The binder covers a helix on dynein light chain from Papaver nudicaule, along with the loop before it and the edge of a nearby strand. All structures and binding changes here come from a computational model that scores predicted interfaces, not from measurement.

Target sequence: MNISATGTTATKATKIRRMPSLEEAMKLATLADDLNVTVRSASMHVAMQQKAFLIARNLLAVDKSNKIVKPTPTQIALAIKKEFDASYGPAWHCIVGKSFGSFVTHSPGGFLYFSIDNLSLLLFKTEVQPVIQ

Starting minibinder, 70 residues: SSHLRLPIIVQSASYPDSGGRRRRYFLFVPRPLTDEERRQIRRELEALGYRVRFRRDPDGWTIIADARAQ

This is the structural model for those sequences.
């Protein structure tokens, strides 16, 4: 199989796996720091990590009027999973909680384990197979 | 020459001083770095305003970038 070896034409998988420049890495590092994010483990393109951090921070933002009830961990997980399915294709899974153990198998470039404030988030992709008719 | 692209994993930042403004960032590369790569990494990060150190780890190399606001 020669998908990566024919390499001059970008594929979706190749774009997802593009390695960052040092400047891109530092922008991610400073963004994470600004958002009170700690990355525990990652196999994911910088732009995708940035999206995850921003979605999580936006969901946790306190409403200026104090009228909005804070989302539950399940609501946070659903919102992130839905956005990632829409942006990058299925099948994404997200687990959110203060403390949990986990061990998962994931697609290449589809794994991010991080905390924001005191909340832990595990976001990972698995491959779906066509349904046989 | 051209800017390096490396399989960088951004790790958590830390505070060298809890009352200070200086931040320390850790970037992990899960493979050996050559001497030339380390020199180029230093050049690029210093141009962005960071002080750079390197730590060899069992599974790769850690780049330690200290932000300087001086």
């Amino acid at each position: 199989m020669n998908i990566s070896a024919t390499g001059t034409t970008a594929t979706k998988a190749t774009k997802i796996r593009r390695m960052p420049s040092l400047e891109e890495a530092m922008k991610l590092a400073t963004l994470a720091d600004d958002l009170n994010v700690t990355v525990r483990s990652a196999s994911m393109h910088v732009a995708m990590q940035q999206k995850a951090f921003l979605i999580a921070r936006n969901l946790l933002a306190v409403d200026k009027s104090n009228k909005i009830v804070k989302p539950t961990p399940t609501q946070i997980a659903l919102a992130i999973k839905k956005e990632f399915d829409a942006s990058y294709g299925p099948a994404w899974h997200c687990i959110v909680g203060k403390s949990f153990g986990s061990f998962v198998t994931h697609s290449p470039g589809g794994f991010l384990y991080f905390s924001i404030d005191n909340l832990s988030l595990l976001l990972f992709k698995t491959e779906v197979q066509p349904v046989i008719q | 020459s051209s800017h390096l692209r490396l399989p960088i994993i951004v790790q958590s930042a830390s505070y060298p001083d809890s009352g200070g403004r200086r931040r320390r960032y850790f970037l992990f590369v899960p493979r050996p770095l050559t001497d030339e790569e380390r020199r180029q990494i230093r050049r690029e990060l210093e141009a962005l305003g960071y002080r750079v150190r390197f730590r060899r780890d069992p599974d790769g190399w850690t780049i330690i970038a200290d932000a300087r606001a001086q």

At the start, the binder's strands and helix cover the target's nonpolar Leu22, Ala25, Met26, Leu28 and Ala29. Its N-terminal loop follows target Met19 to Ser21, while its Arg23 and Tyr25 meet target Asp33.

With alanine in place of Leu4 and leucine in place of Tyr50, predicted binding is greatly impaired. Loop position 4 loses its glancing contact with the target, while strand position 50 still meets target Met26. The binder shifts, and its Arg5 releases target Met19 and Pro20, which may account for the loss.

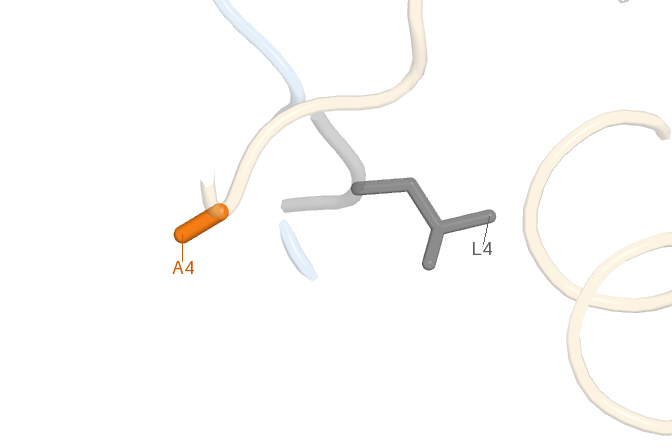
Alanine in place of Leu4, old side chain gray and new orange, with no target residue (blue in other close-ups) near enough to draw. Throughout, dashed lines are the polar contacts of just the one model drawn; the text goes by what most predictions agree on, which may be fewer bonds.

Lysine in place of Arg23 and phenylalanine in place of Tyr50 sharply lower predicted affinity. Both strand positions keep their partners: Lys23 forms the salt bridge to target Asp33, and Phe50 rests on target Met26. Binder Arg5 slips off target Pro20, but the contacts hardly explain so large a drop.

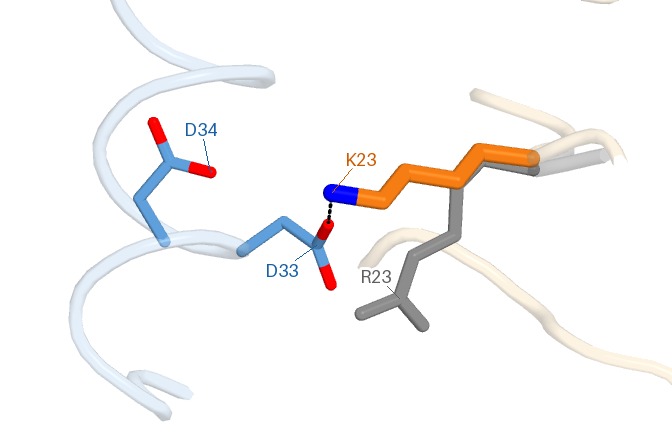
Lysine in place of Arg23, beside target Asp33 and Asp34.

Swapping in phenylalanine in place of Tyr25 and glutamate in place of Asp35 leaves an about equally good predicted binder. The ring still covers target Met26, Ala29 and Thr30, and helix position 35 stays outside the interface. The hydroxyl's hydrogen bond to target Asp33 disappears, but binder Tyr15 supplies another, perhaps compensating. The starting design is kept.

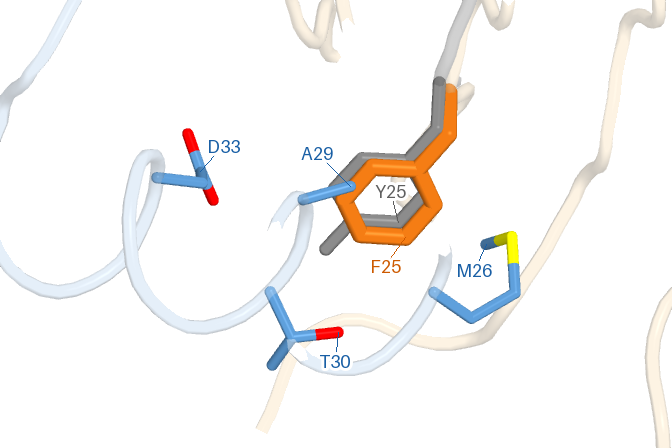
Phenylalanine in place of Tyr25, with target Met26, Ala29, Thr30 and Asp33.

Modelled binding is severely impaired with asparagine in place of Leu4 and methionine in place of Leu6. Asn4 makes no lasting contact, and Met6 trades the backbone hydrogen bond with target Pro20 for one with target Ser21. The binder moves and its Arg5 leaves target Met19, suggesting a poorer fit between the loops.

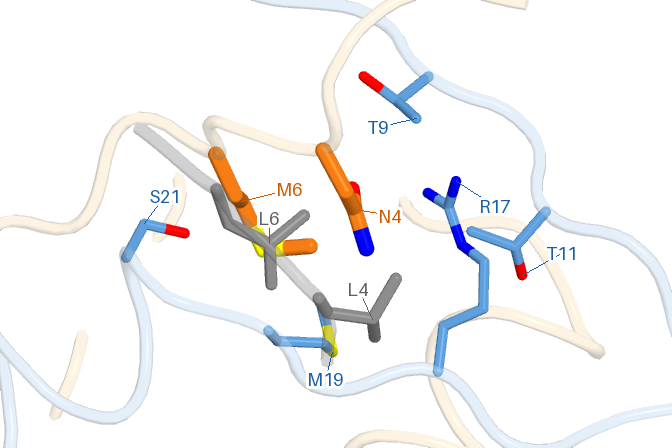
Asparagine in place of Leu4 and methionine in place of Leu6, near target Arg17, Met19 and Ser21.

Phenylalanine in place of Tyr25 and proline in place of Ala65 raise predicted affinity. Strand position 65 stays against target Met26, while ring 25 now lies on target Ala29, Ala32 and Asp33. Binder Ser12 gains backbone hydrogen bonding with target Val39, and binder Ile9 reaches target Ala42. This closer hold on the target strand may explain the gain, though neither edit is tested alone. Both are carried forward.

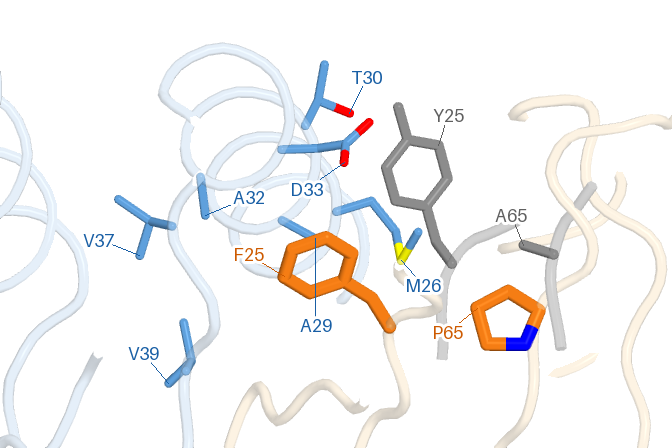
Phenylalanine in place of Tyr25 and proline in place of Ala65, with target Met26, Ala29, Ala32 and Asp33.

Arginine in place of Ser12 and alanine in place of Gly20 leave a much weaker predicted binder than the best design so far. Arg12 exchanges the backbone pairing with target Val39 for bonds to target Asp33 and Asn36, while binder Arg23 loses its own salt bridge to that aspartate. Loop position 20 remains unengaged. The new bonds apparently do not repay the lost ones.

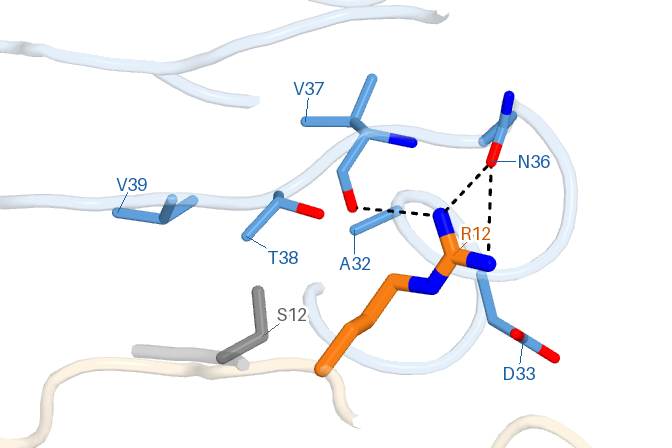
Arginine in place of Ser12, near target Asp33, Asn36 and Val39.

With arginine in place of Val10 and methionine in place of Gln11, computed binding is improved. The pose shifts, and position 10 moves from target Ala25, Leu28 and Ala29 to target Arg40. Where glutamine only grazed the target strand, Met11 takes over that nonpolar patch and pairs its backbone with target Val39. Binder Ile9 likewise pairs with target Ala42, although binder Ile8 loses its packing. Burying a flexible nonpolar side chain alongside paired strands plausibly helps. Both edits join the best design so far.

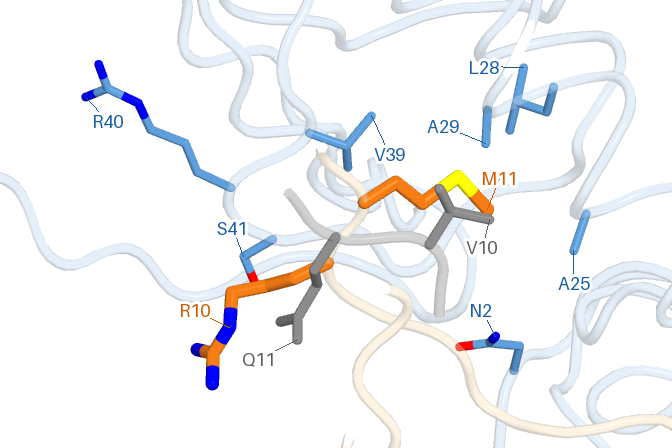
Arginine in place of Val10 and methionine in place of Gln11, with target Ala25, Leu28, Ala29, Val39 and Arg40.

Valine in place of Ile9 and valine in place of Leu48 greatly lower expected affinity. Helix position 48 still touches target Glu23, but position 9 loses its backbone bond to target Ala42. Even a backbone contact may depend on the side chain that positions it.

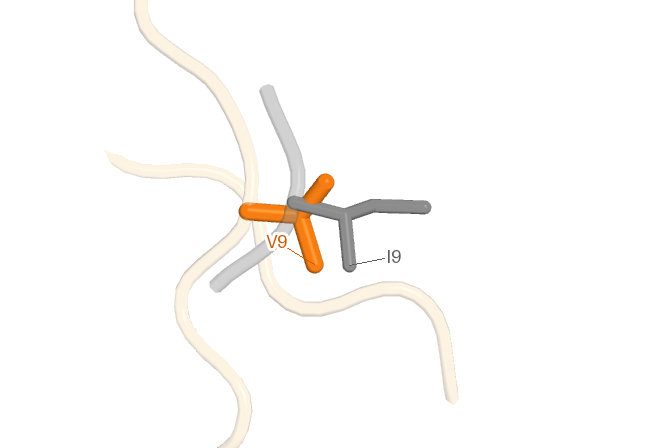
Valine in place of Ile9, with no target residue close enough to draw.

Putting arginine in place of Leu27 and glutamate in place of Pro65 leaves a far weaker predicted binder. No reliable pose emerges, so the new contacts are unknown. Both original strand residues lie by target Met26, where burying a charge is probably costly.

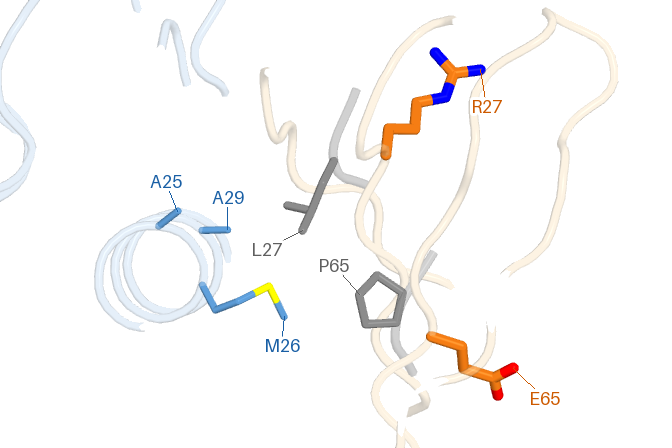
Arginine in place of Leu27 and glutamate in place of Pro65, with target Ala25, Met26 and Ala29.

Predicted binding is heavily impaired with serine in place of Pro7 and histidine in place of Pro65. Loop position 7 lets go of target Met19, while His65 still touches target Met26. The lost packing, or the loss of the prolines' rigidity, could be responsible.

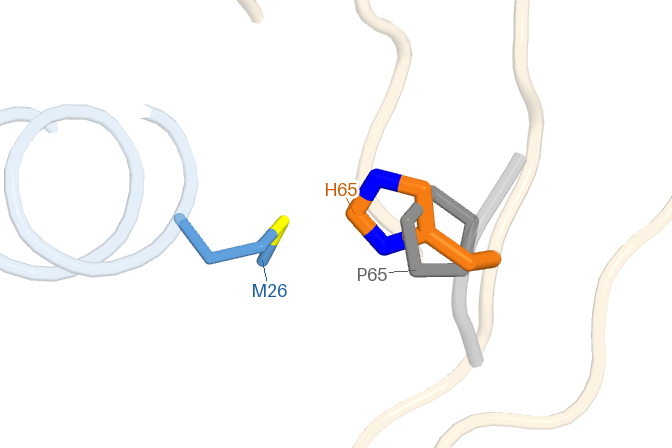
Histidine in place of Pro65, beside target Met26.

Isoleucine in place of Leu6 and glutamate in place of Phe25 steeply lower modelled affinity, and the binder cannot be placed with confidence. In the best design so far, Leu6 bonds to the backbone of target Pro20, and Phe25 covers target Met26, Ala29 and Thr30. Glutamate would remove that cover and might be repelled by target Asp33.

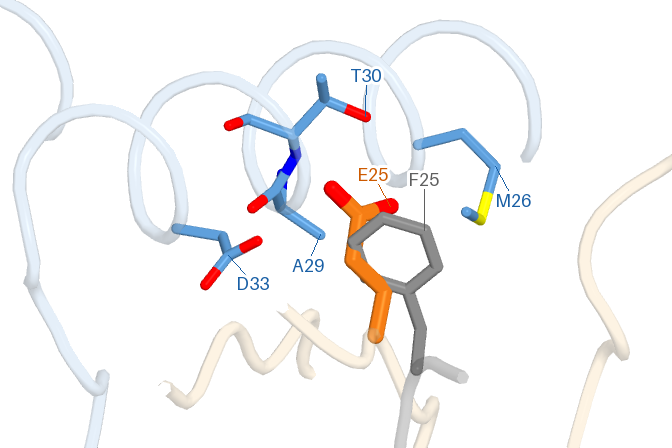
Glutamate in place of Phe25, laid onto the earlier pose beside target Met26, Ala29, Thr30 and Asp33.

Histidine in place of Phe25 and threonine in place of Leu45 leave a binder predicted to be much weaker. Helix position 45 keeps its contacts with target Leu22 and Met26, but His25 leaves that methionine and hydrogen bonds to target Asp33 and Val39. The binder shifts and its Arg5 loses target Met19 and Pro20, which may outweigh the added bonds.

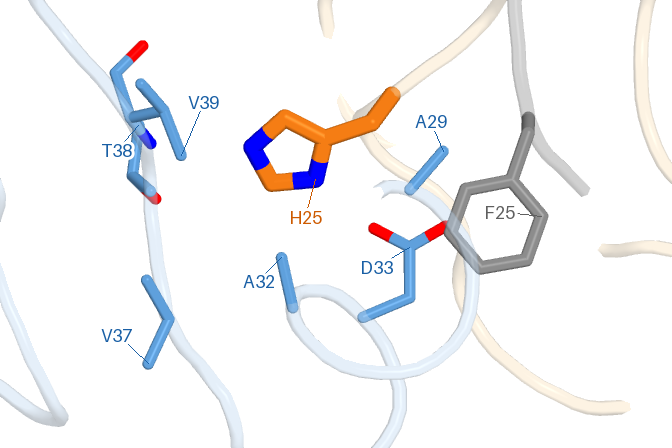
Histidine in place of Phe25, near target Ala29, Asp33 and Val39.

With tyrosine in place of Leu4 and arginine in place of Glu44, computed binding is greatly impaired. Tyr4 reaches target Ile3, and helix position 44 gives up packing against target Leu22 for a salt bridge to target Glu23. The shifted pose breaks the links from binder Arg5 to target Glu24 and from binder Leu6 to target Pro20, seemingly a poor trade.

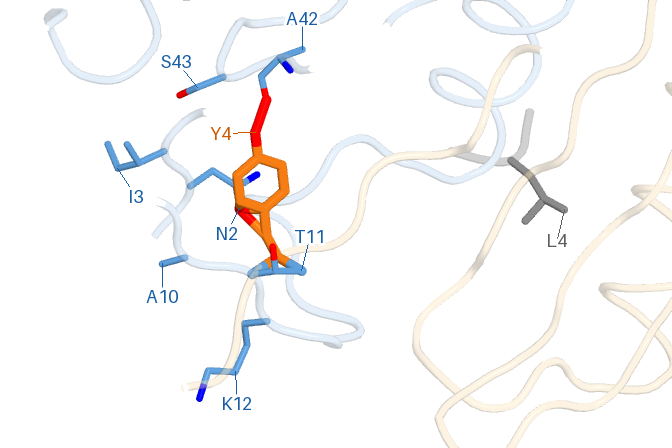
Tyrosine in place of Leu4, near target Asn2, Ile3 and Ala42.

Asparagine in place of Phe25 and asparagine in place of Leu48 sharply lower predicted affinity. Asn48 stays against target Glu23, while Asn25 abandons target Met26 and hydrogen bonds to target Asp33, Val37 and Val39. As in the trial with His25, the pose changes and binder Arg5 leaves the target loop, so a polar group here may draw the binder out of position.

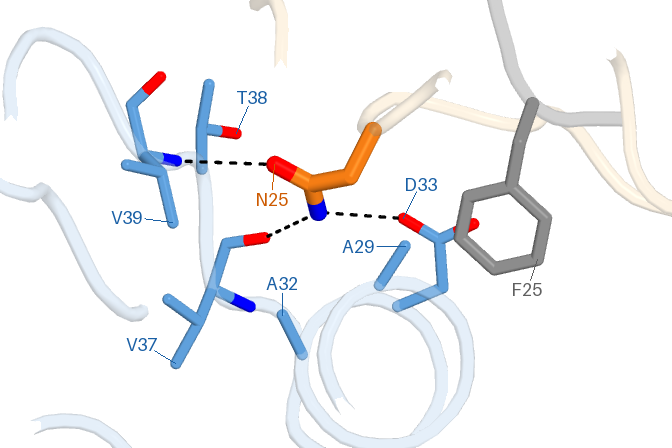
Asparagine in place of Phe25, near target Asp33, Val37 and Val39.

Swapping in tryptophan in place of Leu6 and phenylalanine in place of Leu48 leaves a far weaker modelled binder. The leucines sit by target Pro20 and Glu23, where large rings may not fit, but without a dependable pose this remains a guess.

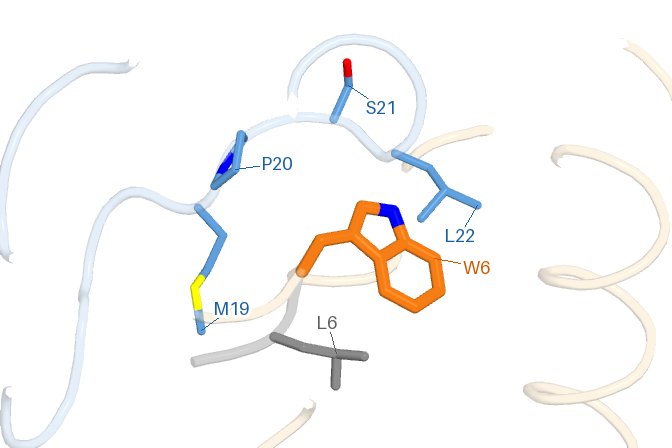
Tryptophan in place of Leu6, with target Met19, Pro20, Ser21 and Leu22.

Expected binding is severely impaired with histidine in place of Leu4 and valine in place of Ser12. Leu4 only brushes target Pro20 to Leu22, and Ser12 now just grazes target Thr38. The variant has no trustworthy pose, and these light contacts do not explain the loss.

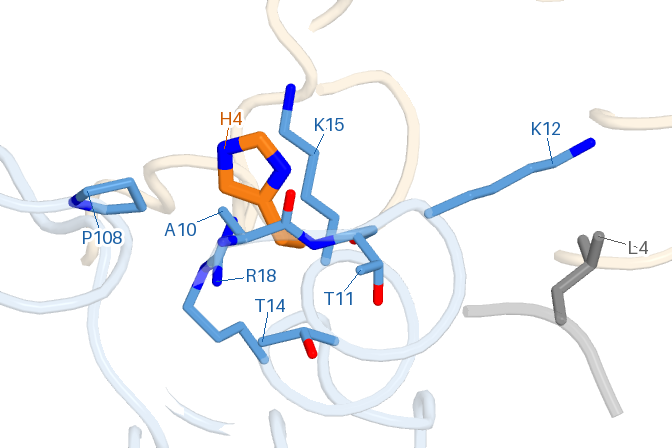
Histidine in place of Leu4, laid onto the earlier pose near target Lys12, Lys15 and Arg18.

The best design overall carries arginine in place of Val10, methionine in place of Gln11, phenylalanine in place of Tyr25 and proline in place of Ala65. It is predicted to bind better than the start, with a confidently modelled interface.

Final sequence: SSHLRLPIIRMSASYPDSGGRRRRFFLFVPRPLTDEERRQIRRELEALGYRVRFRRDPDGWTIIPDARAQ

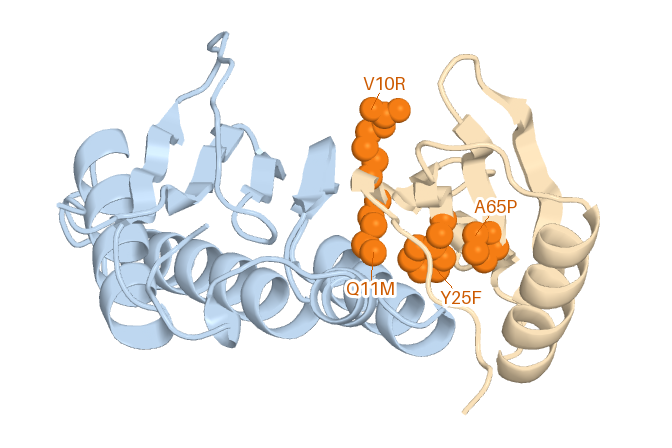
The final complex, target pale blue and binder pale orange, with side chains that differ from the start as orange spheres.

The predictions favor nonpolar cover for the target helix: binder Met11 over target Ala25, Leu28 and Ala29, binder Phe25, Leu45, Tyr50 and Pro65 around target Met26, and binder Ile41 on target Leu22. Position 25 appears to need a phenylalanine or tyrosine ring. Backbone bonds flank this core, joining binder Ile9 and Met11 to target Ala42 and Val39, and binder Arg5 and Leu6 to target Met19 and Pro20. Charges suit the rim, where binder Arg5 meets target Glu24 and binder Arg23 meets target Asp33 and Asp34.

Because every trial pairs its edits, lessons about single positions are inferences. The predictions favor keeping binder Leu4, Leu6, Pro7, Ser12, Leu48 and Tyr50, and avoiding charged or strongly polar side chains at binder positions 25, 27 and 65. They also disfavor new hydrogen bonds or salt bridges that come at the cost of the loop contacts or the strand pairing.